# Nanobody design against RNA polymerase subunit sigma-24

The target was RNA polymerase subunit sigma-24 from Methylocystaceae, or possibly one domain of it. The site lay on two helical stretches near its N-terminus and their adjoining loops.

Target sequence: MGKPDDFAETLERLTPGLRRYARALLAGADNERADELAQTALQTTADEAHGETSALDPRVDLYIALTNAAQRLLRAAPAHRPSLRQPAIMHRLADLALEERETLLLVALEGFTYDEVARITRTDRPVVMMRLMRARSALTALDRRPTPDAGRRPGPHLRLVK

Starting binder, a 126-residue nanobody: QVQLQESGGGLVQAGGSLTLSCAVSGLNISKYVIGWFRQAPGKEREFVAAILVRLGLTYYTDSVKGRFTISRDNAKNTVFLQMNSLKPEDTAVYYCAALSSSRWRGRYRPEKYDYWGQGTQVTVSS

This is the structural model for those sequences.
Amino acid sequence: MGKPDDFAETLERLTPGLRRYARALLAGADNERADELAQTALQTTADEAHGETSALDPRVDLYIALTNAAQRLLRAAPAHRPSLRQPAIMHRLADLALEERETLLLVALEGFTYDEVARITRTDRPVVMMRLMRARSALTALDRRPTPDAGRRPGPHLRLVK
Amino acid sequence: QVQLQESGGGLVQAGGSLTLSCAVSGLNISKYVIGWFRQAPGKEREFVAAILVRLGLTYYTDSVKGRFTISRDNAKNTVFLQMNSLKPEDTAVYYCAALSSSRWRGRYRPEKYDYWGQGTQVTVSS
Repeated sequence: MGKPDDFAETLERLTPGLRRYARALLAGADNERADELAQTALQTTADEAHGETSALDPRVDLYIALTNAAQRLLRAAPAHRPSLRQPAIMHRLADLALEERETLLLVALEGFTYDEVARITRTDRPVVMMRLMRARSALTALDRRPTPDAGRRPGPHLRLVK
Repeated sequence: QVQLQESGGGLVQAGGSLTLSCAVSGLNISKYVIGWFRQAPGKEREFVAAILVRLGLTYYTDSVKGRFTISRDNAKNTVFLQMNSLKPEDTAVYYCAALSSSRWRGRYRPEKYDYWGQGTQVTVSS
């Protein structure tokens, strides 16, 4: 009864994941801009929800809003390169085309289904699968720093820690 | 006991600025939407601006967008309305009000708000 009406609590619960996604989209190069994207997505989602039956999944709506805002921002002002302090994965993310980066992060970091990613990125499932394959292949090809005795097998290409 | 206390009203020339404050006691504003409403003589109380304090999400009626800015200071349990580029039609008694954040969809409707301040007069002269 009252629990389904806790929209603000729902958005608050989703905020850490949204910020994680935003920061990864910018490859860790500008956390202030990433946090601004997250705030923009929160505001957009709240504005669109007030008088309409929105999609049944506010998480998908929120990530649609963030993905759209990030596309507009990066078209206007491409992101800086990540600093040398950032892990190698962030540098490899920065080298991906944006659509491939979005798809990889939405699936591997944020755990969306292919259908949800298709909705978030406004395409269809076969395109999502193609982008994911290209992103994974590009990350493997971009990792050109062999360690003669790494001691481990290649794992998933995306191991972003929260 | 919940109390909302507006301050900062007064007389100002057109084009001028005022900052209204809403100091709240008896509740934690971070669990609330704090709204500003105004009532000119002979008119109904109308929505001006609101803030969903926990998330910092802000809402404005069209006639004040770009001129008014709502903000909060959680440490002082206080919400502010910065009013710039004031016009004579902004003349009204301004009220702050509190609405539980779980009912935020009612933020535009004065009848949904549970707690009200006494109001502060803003008068903008030509």

All structures and binding outcomes here were computed, and none was measured. Residues are numbered sequentially along each chain, not by an antibody scheme.

Initially, the binder's CDR2 loop met the target's A8, L11, E12, Q39, L42 and Q43, while CDR3 met F7, A46, A49 and H50. This design was the first running best, and each later design was made from the running best and compared with it.

## L to N at position 55, Y to Q at 59, W to F at 104

The binder's L55 lay against target L11 and E12, with a backbone hydrogen bond to Q39. Its Y59 grazed target Q43, A46 and D47, and its W104 contacted F7, A46 and A49.

Predicted binding was reduced, and the binder could not be placed reliably. Lost nonpolar surface may have mattered, but no single change could be blamed.

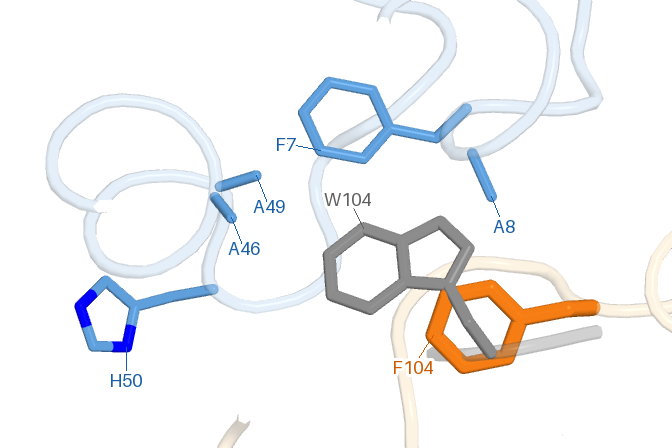
W to F at position 104 near target F7, A46 and A49, with the old side chain gray, the new one orange and target residues blue. These views use one predicted model apiece and draw its polar contacts as dashes; the text follows the consensus of the predictions, so the two can differ.

## L to G at position 52

The binder's L52 rested on target A8.

This design had reduced predicted binding and no dependable docking arrangement. Glycine lacks a side chain, so it probably left A8 uncovered and may have loosened CDR2.

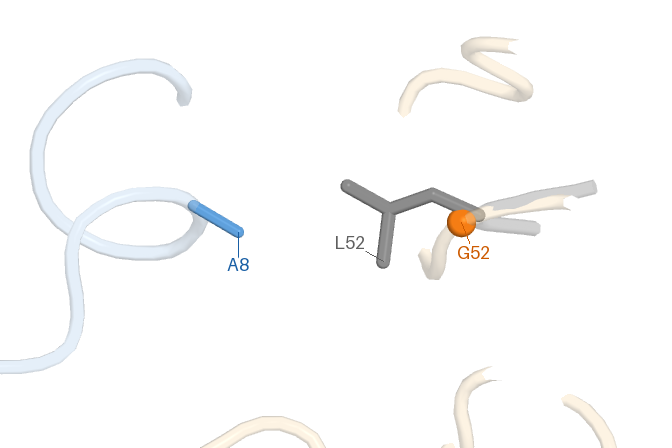
L to G at position 52, beside target A8.

## L to V at position 57

The binder's L57 sat against target L42 and Q43.

Predicted binding improved, making this the running best. V57 kept both contacts and added target A46. The shorter, still hydrophobic side chain probably fitted more snugly against the helix.

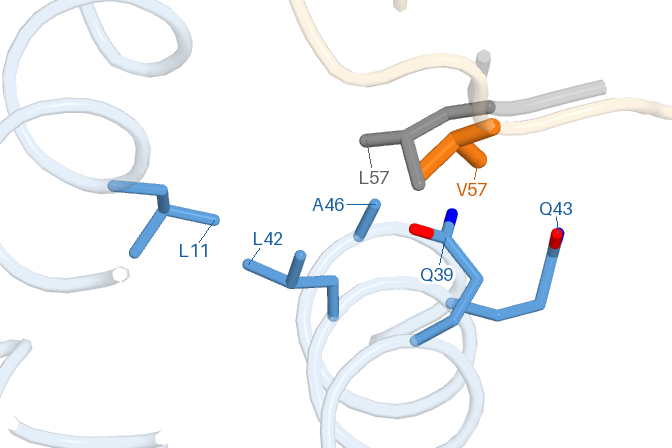
L to V at position 57, with target L42, Q43 and A46.

## R to S at position 54

The binder's R54 touched target A8, E9 and E12, forming salt bridges with both glutamates.

Predicted binding was essentially unchanged, and R54 stayed. S54 touched and hydrogen-bonded to target E12, while the binder's R105 gained a salt bridge to target D5. These interactions may have offset the lost ones.

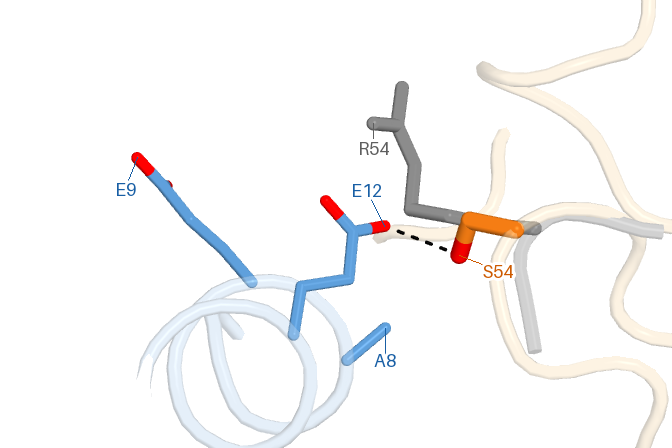
R to S at position 54, facing target A8, E9 and E12.

## L to Y at position 55, S to G at 101

The binder's L55 covered target A8, L11 and E12 and bonded to Q39 through its backbone. Its S101 hydrogen-bonded to target D6.

Predicted binding was greatly reduced, with no reliable complex. Tyrosine may have crowded the helix, or losing serine's hydroxyl may have been costly.

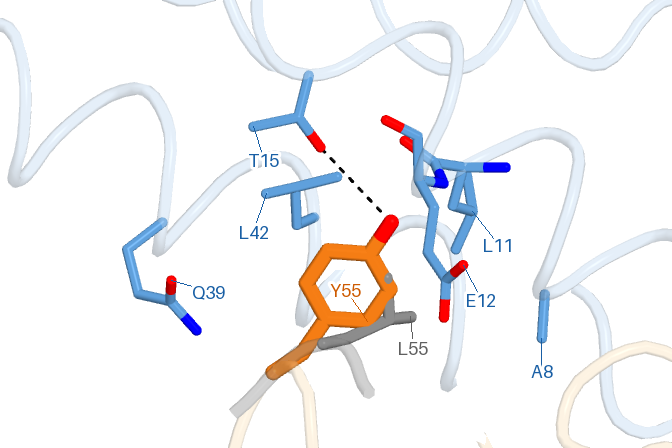
L to Y at position 55, among target A8, L11, E12 and Q39.

## R to N at position 54, W to I at 104

The binder's R54 paired with target E9 and E12, and its W104 lay on target F7 and A46.

A large reduction in predicted binding followed, leaving the placement uncertain. Since serine had been tolerated at 54, loss of the broad tryptophan ring was the likelier cause, although asparagine could have contributed.

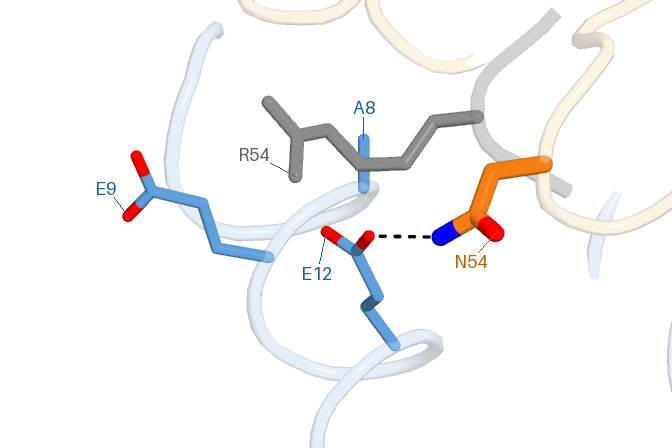
R to N at position 54, near target A8, E9 and E12.

## V to T at position 33, D to A at 114

Neither the binder's V33 in CDR1 nor its D114 in CDR3 touched the target consistently.

Predicted binding was reduced. The new residues also made no steady contact, though the binder's S102 gained a hydrogen bond to the backbone of target P4. The contacts did not explain the decline.

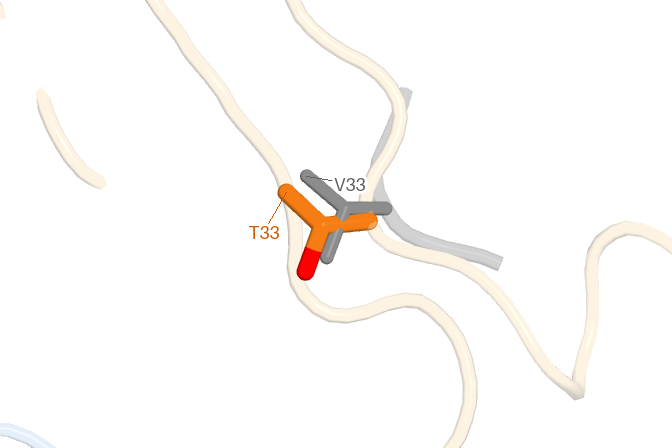
V to T at position 33, with no target residue near enough to draw.

## V to M at position 57, W to Y at 104

The binder's V57 contacted target L42, Q43 and A46, and its W104 contacted F7 and A46.

The pair greatly reduced predicted binding and gave no trustworthy model of the complex. Methionine may have been too long, or tyrosine too small and polar to replace tryptophan.

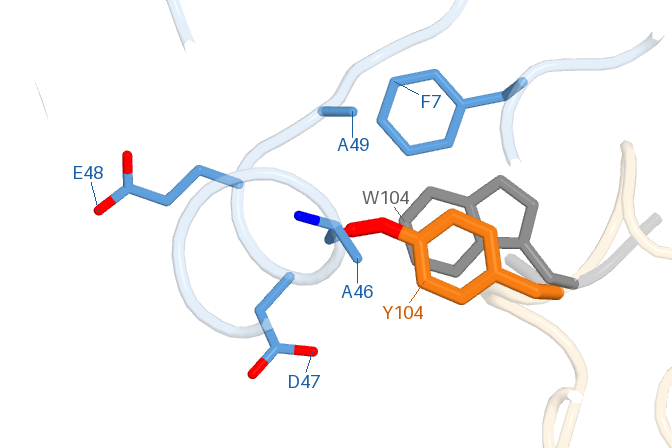
W to Y at position 104, near target F7, A46 and A49.

## L to N at position 52, G to N at 56, K to R at 112

The binder's L52 touched target A8, and its G56 backbone hydrogen-bonded to target Q39. Its K112 had no steady partner on the target.

Predicted binding was sharply reduced, and the docking was unresolved. Possible causes included a polar group against A8 and strain in the loop, since glycine adopts backbone angles that most residues resist.

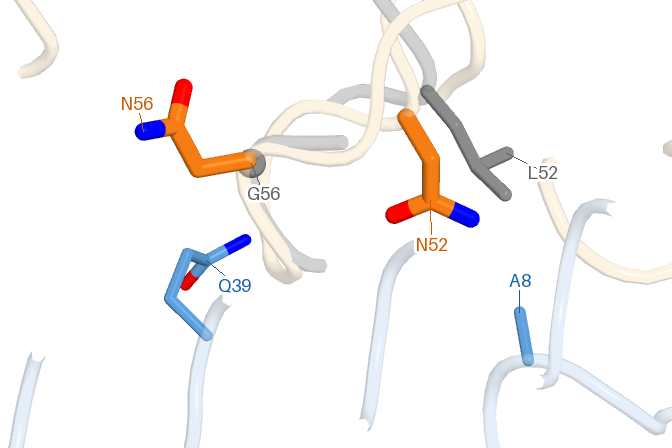
L to N at position 52 and G to N at 56, with target A8 and Q39.

## V to I at position 57

The binder's V57 nestled against target L42, Q43 and A46.

Predicted binding was reduced. I57 touched the same residues, but the binder shifted: R54 left target A8, G56 lost its bond to target Q39, and R105 reached target F7 and G51. One extra carbon apparently displaced CDR2, consistent with valine also outperforming leucine.

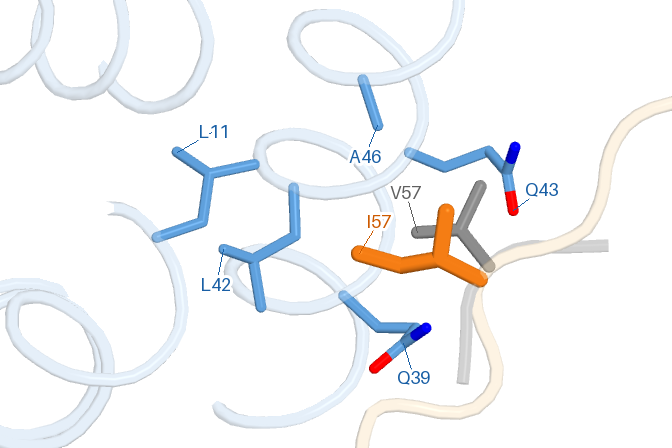
V to I at position 57, with target Q39, L42, Q43 and A46.

## L to H at position 52, G to Y at 56

The binder's L52 met target A8, and its G56 backbone bonded to target Q39.

Here predicted binding was greatly reduced, and no convincing binding mode emerged. Either ring might have disturbed the close approach of CDR2.

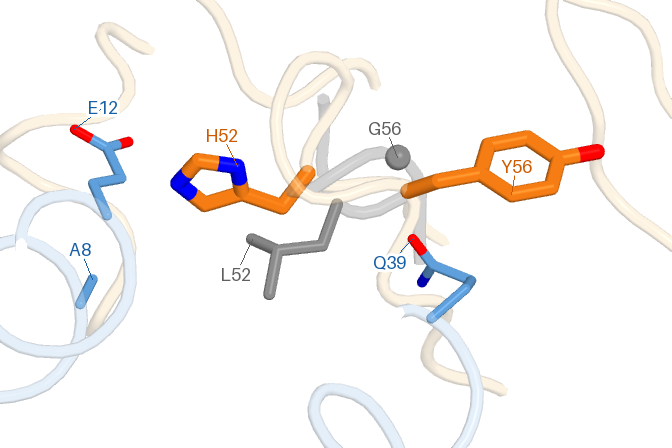
L to H at position 52 and G to Y at 56, near target A8, E12 and Q39.

## R to N at position 54, V to I at 57, R to K at 105

The binder's R54 bridged target E9 and E12, its V57 lay on L42, Q43 and A46, and its R105 only brushed A49.

The combination reduced predicted binding and left the binder's position in doubt. Isoleucine at 57 had been unfavorable alone and might have sufficed to explain this.

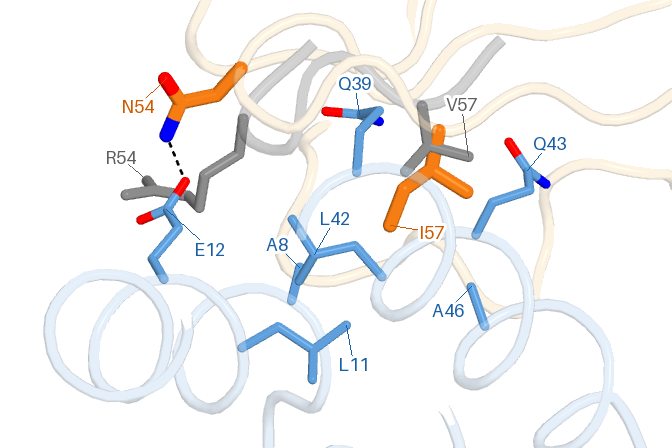
R to N at position 54 and V to I at 57, with target E12, L42, Q43 and A46.

## R to I at position 54, L to Q at 55, Y to L at 59

The binder's R54 and L55 together covered target A8, E9, L11 and E12, while its Y59 lightly touched Q43, A46 and D47.

Predicted binding was much reduced, without a credible docked structure. A nonpolar residue facing glutamates and a polar one facing leucine were both plausible mismatches, though neither was tested alone.

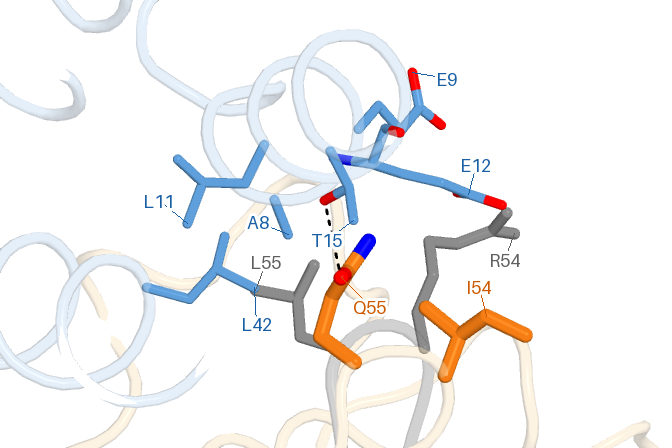
R to I at position 54 and L to Q at 55, near target E9, L11 and E12.

## D to A at position 114

The binder's D114 made no lasting target contact.

Predicted binding was about unchanged, so D114 was kept. A114 likewise had no steady contact. This implicated V to T at position 33 in the earlier paired decline, perhaps through an effect on loop support.

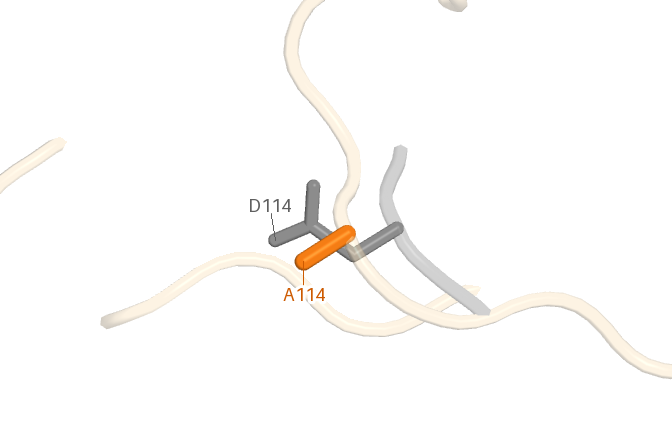
D to A at position 114, with no target residue close enough to show.

## K to D at position 31, R to E at 109

Neither the binder's K31 nor its R109 engaged the target steadily.

Predicted binding improved, and both changes entered the running best. E109 made no steady contact, and D31 lay near target E9, a like-charge pairing that normally repels. The contacts offered no explanation for the gain.

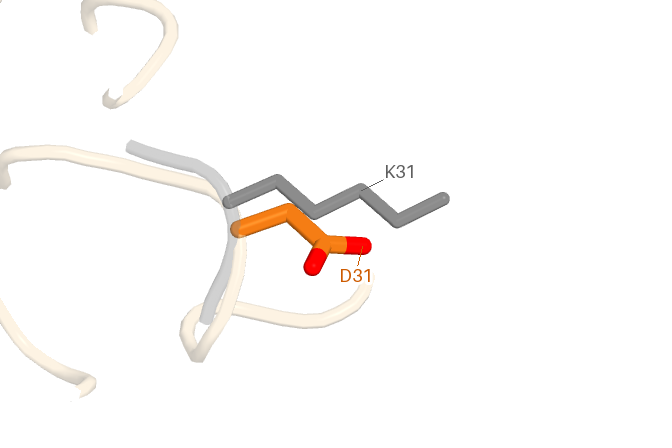
K to D at position 31, with no target residue within drawing range.

## N to T at position 28, G to E at 106, Y to F at 108

The binder's N28, G106 and Y108 had no steady target contacts, although Y108 had touched target H50 in the starting design.

Predicted binding improved, and all three changes were kept. None of the new residues contacted the target consistently. An indirect effect on loop shape was possible, but its source could not be identified.

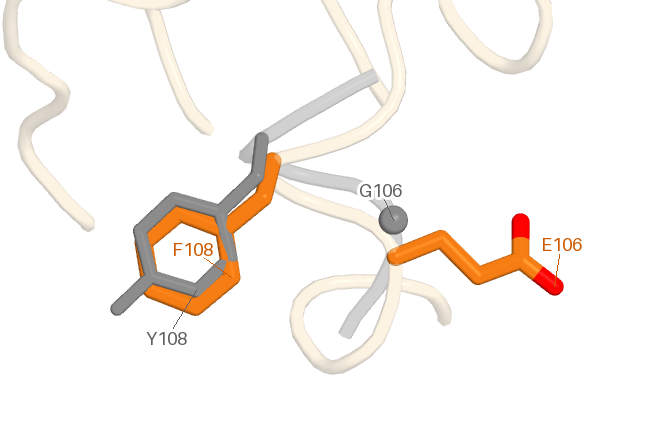
G to E at position 106 and Y to F at 108, with no target residue near enough to include.

## The overall best design

That last design was the best, with greatly improved predicted binding over the start and a moderately confident modelled interface. It carried the new residues T28, D31, V57, E106, F108 and E109.

Final sequence: QVQLQESGGGLVQAGGSLTLSCAVSGLTISDYVIGWFRQAPGKEREFVAAILVRLGVTYYTDSVKGRFTISRDNAKNTVFLQMNSLKPEDTAVYYCAALSSSRWRERFEPEKYDYWGQGTQVTVSS

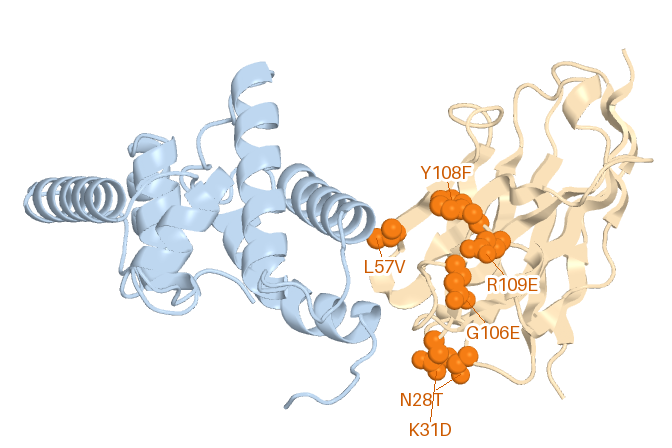
The final complex, with the target pale blue, the binder pale orange and side chains differing from the start as orange spheres.

## What the predictions favored

CDR2 carried most of the modelled interface. The predictions favored hydrophobic binder residues L52 on target A8 and L55 on target A8, L11 and E12, with a compact V57 against target L42, Q43 and A46. The backbones of binder L55 and G56 bonded to target Q39, and that of T58 to Q43. At binder position 54, arginine or serine could engage target E12. In CDR3, W104 supplied a large aromatic surface for target F7 and A49, and S101 a hydroxyl for target D6.

The clearest changes to avoid were glycine at 52 and side chains larger than valine at 57. Every design replacing binder V33, L55, G56, Y59, S101 or W104 also had reduced predicted binding, though always alongside other changes. The acidic and other peripheral substitutions were favored only as groups, and their contacts supported no general rule.